The target was the ASCH domain-containing protein.

Target sequence: MFNDKFLLTKAVLDGTKIMTRRLLKEGTPLGNWEETAKCLPYKVGDIVAIAQPYKDIIECMAEYSDIIINVDGSINREYKAGWTNKMFVKAYLLPHHIRITDVRIERLQDITEEDCLKEGVWQSCYDKYLFYVSKNIGYASDVAFLSAREAFWYLIDKICGKGTLERNPWVEVYTFTRVD

Starting minibinder: MSSKEAEESFAAARELIRRQQESKNLKELMALKDEYDEMAYILKNMDADEDILNELAGVYKNMLERVFDELLEKFQ

All structures and binding effects described here were computed, and none were measured.

The first step made the binder mutations E55Y and V59F. Predicted effect on affinity: detrimental. In the binder's third helix, Glu55 had hydrogen-bonded to target Ser124 and Tyr132, while Val59 rested against target Tyr132 and Ala144. Tyr55 kept those bonds and reached target Tyr126, but Phe59 lost Tyr132. Binder Asp51 and Ile52 also let go of Tyr126, although binder Ile17 gained Ala144. The larger rings may have crowded this patch, and the starting design was kept.

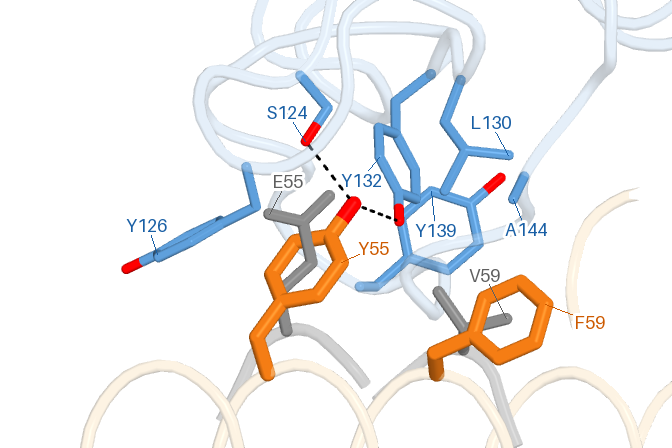
E55Y and V59F, with old side chains in gray, new ones in orange, and target residues including Tyr126, Tyr132 and Ala144 in blue. The close-ups each come from a single predicted structure, whose polar contacts are dashed; a bond that most other predictions lack is treated as absent in the text.

Consider next F10M with E55S, which greatly worsened predicted binding. Phe10, in the binder's first helix, had lain against target Tyr126, Asp127 and Leu130. With a flexible methionine replacing that ring and a short serine replacing Glu55, the binder could not be placed reliably on the target. Either mutation could have been responsible.

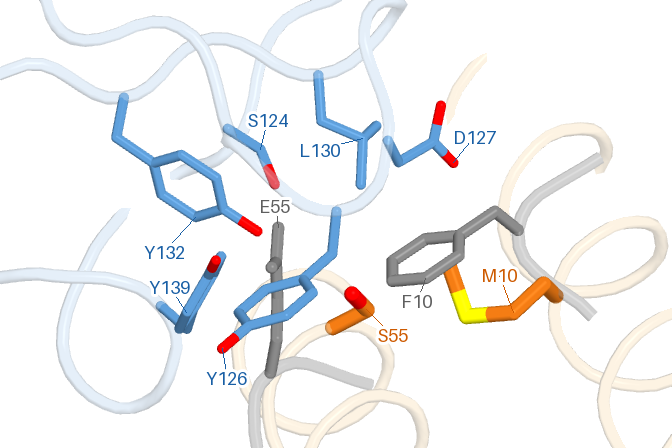
F10M and E55S near target Ser124, Tyr126, Asp127, Leu130 and Tyr132.

The predicted affinity conferred by R14W trailed far behind that of the best design so far. Binder Arg14, in the first helix, had formed a salt bridge with target Asp127 and touched Tyr129, Leu130 and Leu146. Tryptophan left no dependable binding arrangement, perhaps because a rigid, neutral ring cannot replace a long, flexible chain with a positive tip.

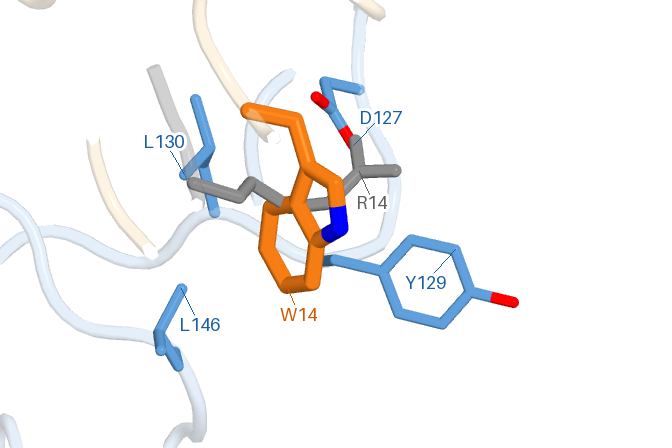
R14W beside target Asp127, Tyr129, Leu130 and Leu146.

The computed outcome of E55R with G58W was a large loss of binding. Arginine reversed the charge of the binder residue facing target Ser124 and Tyr132. Tryptophan added bulk one helical turn along, where Gly58 had only grazed target Tyr139. The modelled complex was too uncertain to distinguish a charge effect from crowding.

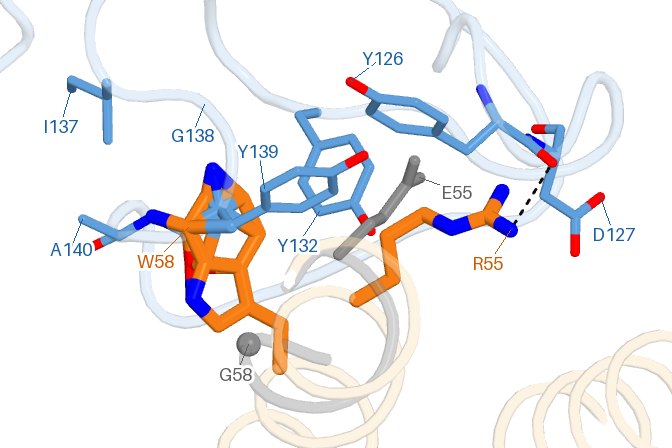
E55R and G58W with target Tyr126, Tyr132 and Tyr139.

Another step changed the same positions through E55V and G58K. Expected effect on affinity: strongly detrimental. Valine's side chain could not make glutamate's hydrogen bonds, and lysine put a long, charged chain where glycine had approached target Tyr139. No trustworthy docking emerged.

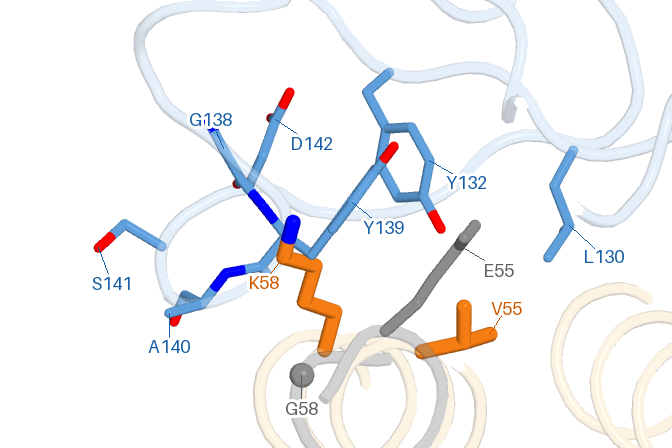
E55V and G58K laid onto the earlier design's pose, near target Tyr132 and Tyr139.

Consider R14F with E55V, which sharply weakened modelled binding. Both mutations traded charged binder side chains for hydrophobic ones, removing the groups that had bonded to target Asp127, Ser124 and Tyr132. The binder's position became uncertain, plausibly because those polar partners were left unsatisfied.

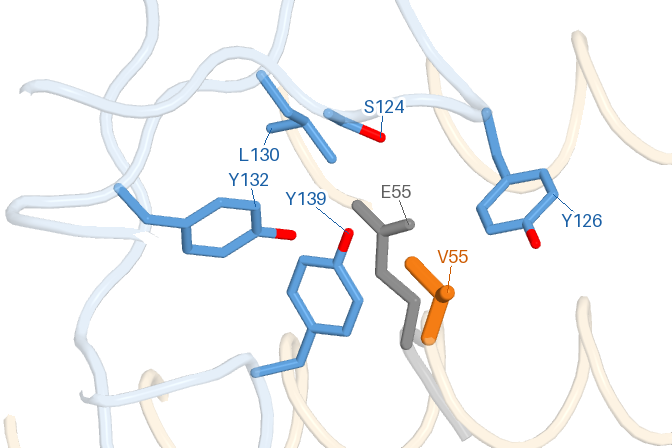
E55V overlaid on the earlier design's pose, with target Ser124, Tyr126 and Tyr132.

The affinity predicted for E55W alone fell far below that of the best design so far. No reliable complex was found. Tryptophan might seem suited to the target's nearby tyrosines, but it is bulky and lacks glutamate's hydrogen-bond acceptors, and either feature could have hurt.

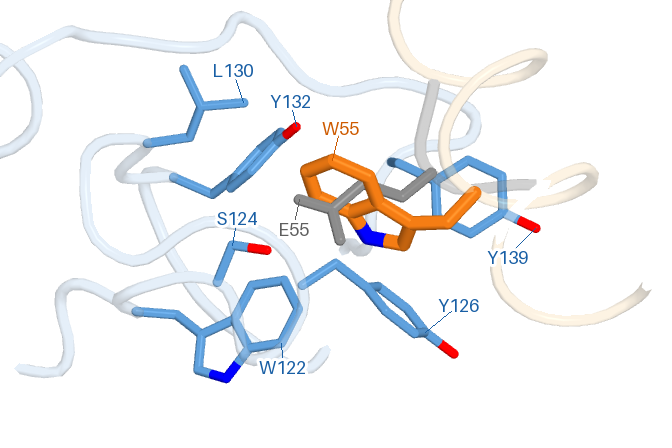
E55W among target Trp122, Ser124, Tyr126, Tyr132 and Tyr139.

The predicted outcome of E55A was a loss of binding. Alanine gave up the hydrogen bonds and only brushed target Tyr132. Binder Ile52 lost target Tyr126 and binder Val59 lost Tyr132, while binder Ile17 picked up target Ala144. Since even a small replacement hurt, glutamate's own interactions probably mattered in this arrangement.

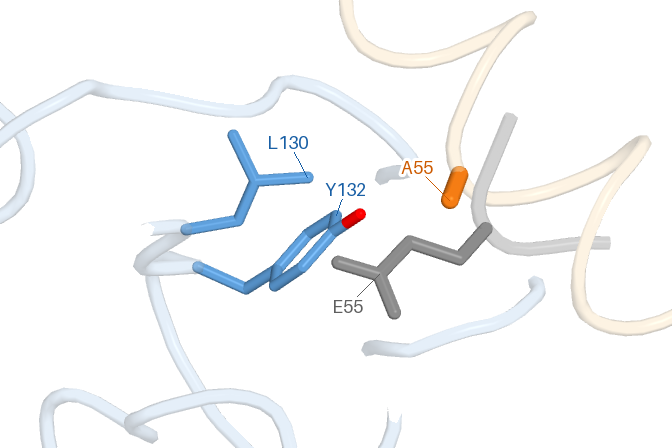
E55A near target Leu130 and Tyr132, with the old binder laid onto the new pose.

The next step combined I17F and D51F. Computed effect on affinity: severely detrimental. Ile17, in the binder's first helix, had met target Leu146, while Asp51, in the third, had hydrogen-bonded to target Tyr126. Phenylalanine enlarged the former and removed the latter's polar group. Without a credible bound structure, their effects could not be separated.

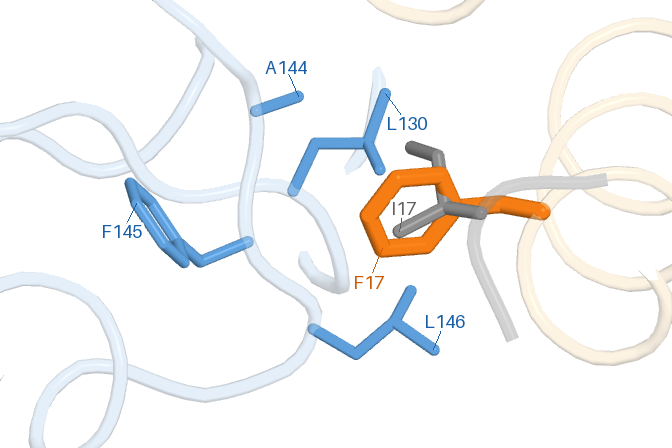
I17F with target Leu130, Ala144, Phe145 and Leu146.

Consider K61F, which left predicted binding about the same. Lys61, in the binder's third helix, had hydrogen-bonded to the backbone of target Ala140, whereas phenylalanine made no lasting contact. That bond apparently contributed little, as is common when water competes for the same groups. The starting sequence remained the best design so far.

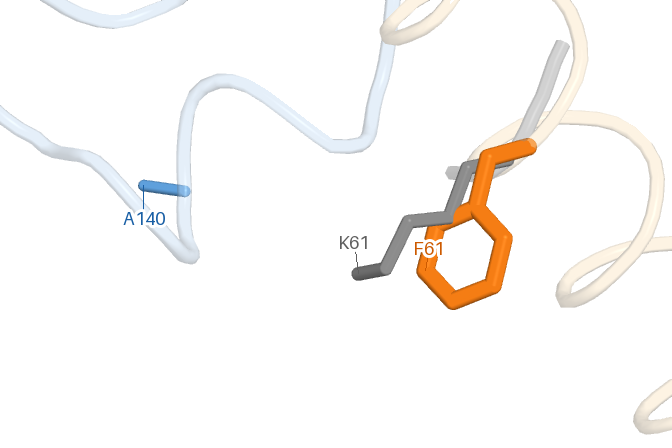
K61F beside target Ala140.

The predicted affinity conferred by S3A with Y41E exceeded that of the best design so far, and both mutations were carried forward. These positions lay in the binder's first and second helices, respectively, and neither touched the target consistently before or after. The contacts therefore did not explain the gain, and neither mutation could be credited alone.

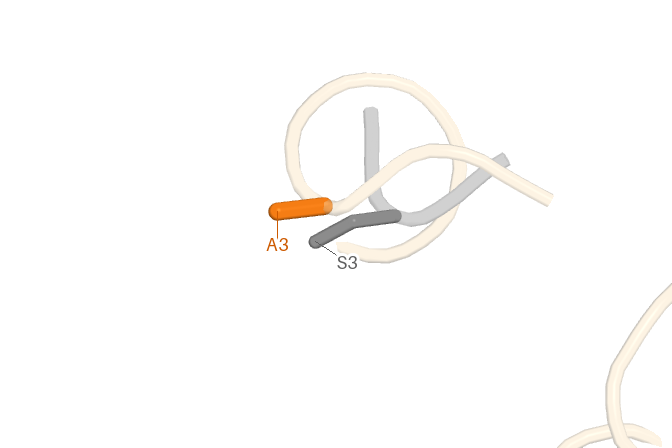
S3A, with no target residue close enough to be drawn.

On this new background, the modelled outcome of F10Y with E55K was a large loss of binding. Tyrosine added a hydroxyl to the binder ring beside target Tyr126, Asp127 and Leu130, while lysine replaced Glu55's negative acceptor with a positive donor. The complex could not be predicted with confidence. The result fitted the earlier sensitivity of position 55, although F10Y may have contributed.

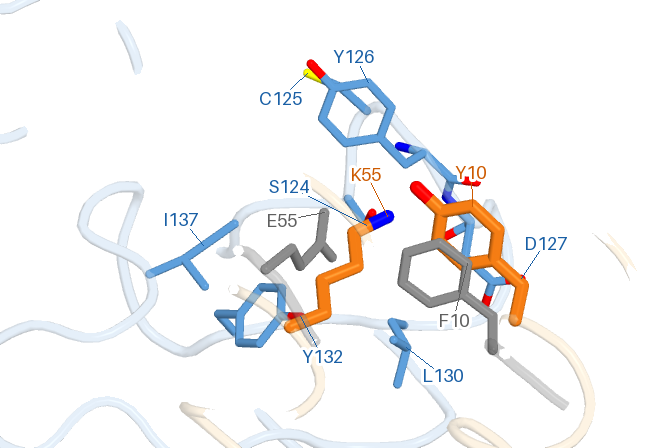
F10Y and E55K laid onto the earlier design's pose, near target Ser124, Tyr126, Asp127 and Tyr132.

The following step made R66T. Predicted effect on affinity: beneficial. In the best design so far, Arg66 of the third helix had only skimmed target Val143, Phe145 and Tyr154. Threonine settled against Val143, suggesting that a compact, branched side chain suited this hydrophobic spot in that arrangement. The mutation was kept.

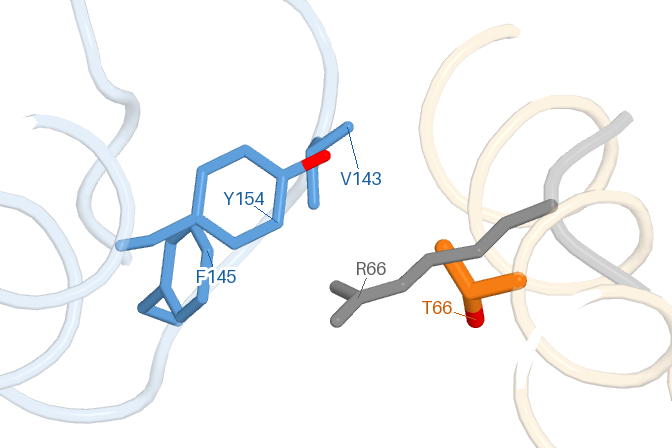
R66T with target Val143, Phe145 and Tyr154.

Consider F10A with D51Q, which made computed binding much worse. Binder Phe10 and Asp51 had both engaged target Tyr126. Alanine removed the ring, and glutamine replaced the hydrogen-bonding carboxylate with a longer, neutral amide. Disturbing both partners of Tyr126 may explain why no convincing placement was found.

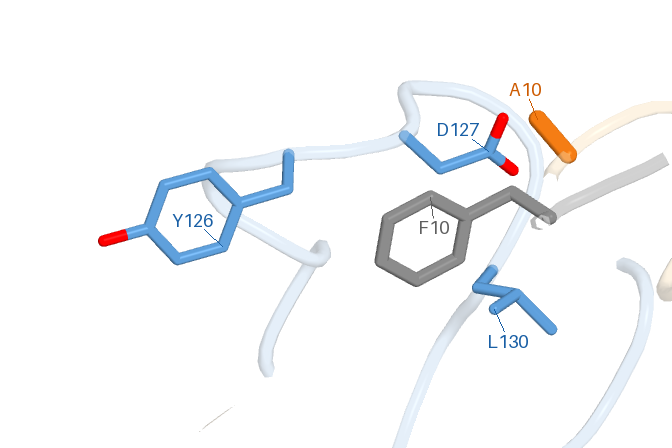
F10A overlaid on the earlier design's pose, beside target Tyr126, Asp127 and Leu130.

The affinity expected from E55A with T66M trailed that of the best design so far by a wide margin. Binder Met66 kept target Val143 and added Phe145 and Tyr154. Binder Ala55 touched target Tyr126 but lost the bonds to Ser124 and Tyr132, and binder Val59 parted from target Ala144. E55A had already hurt alone and probably did so again, while methionine's own effect remained unclear despite its wider reach.

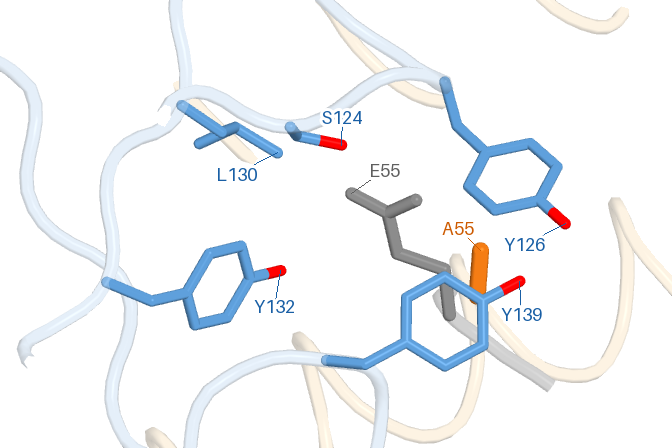
E55A among target Ser124, Tyr126, Leu130 and Tyr132.

The predicted outcome of I52E with T66R was a gain in binding, and both mutations were kept. In the binder's third helix, Ile52 had leaned on target Tyr126, whereas Glu52 had no stable partner. The restored Arg66 hydrogen-bonded to the backbone of target Ala144 and lay against Phe145, replacing threonine's contact with Val143. The binder also shifted: its Phe10 left target Tyr126, Asp127 and Leu130, while its Leu56 and Tyr60 met Asp127, with Tyr60 forming a hydrogen bond.

With arginine back, only I52E distinguished this sequence from the earlier design carrying S3A and Y41E. That comparison suggested that replacing a hydrophobic contact with a charge at position 52 favored the new arrangement, in which arginine found a better fit.

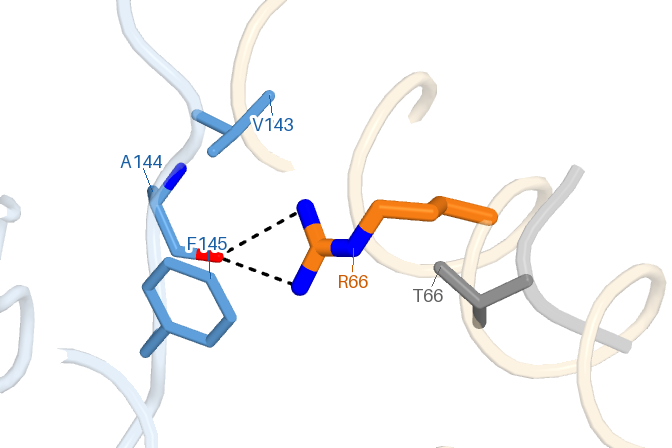
T66R near target Val143, Ala144 and Phe145, with the old binder laid onto the new pose.

This was the best design overall. It differed from the start by S3A, Y41E and I52E, and its predicted binding was far better, with a confidently modelled interface.

Final sequence: MSAKEAEESFAAARELIRRQQESKNLKELMALKDEYDEMAEILKNMDADEDELNELAGVYKNMLERVFDELLEKFQ

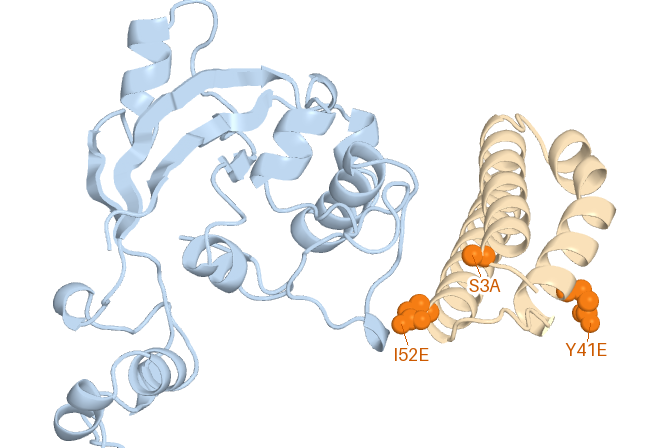
The whole final complex, with the target in pale blue, the binder in pale orange, and side chains that differ from the start as orange spheres.

For this target, the predictions favored an interface carried by the binder's first and third helices. In the first, Ile17 and the long side chains of Arg14 and Arg18 gathered around target Leu146. Arg14 also met target Tyr129, though its original salt bridge was gone, and polar Gln21 bonded to target Glu150. In the third, hydrophobic Met63 covered target Ala144, Phe145 and Leu146, and Leu56 lay against target Asp127. Binder Tyr60 supplied both a hydrogen bond to Asp127 and an aromatic side chain beside target Leu130, while binder Arg66 offered a long-reaching donor to the Ala144 backbone.

Outside the contacts, the predictions favored glutamate at binder position 52 and the pairing of Ala3 with Glu41. They disfavored the aromatic replacements tried for binder Arg14 and every variant that replaced its Phe10, Asp51, Glu55 or Gly58. Most of those mutations came in pairs, however, and all preceded the shift, after which those four residues no longer held the target. Adding aromatic bulk never improved predicted binding, even beside the target's tyrosines.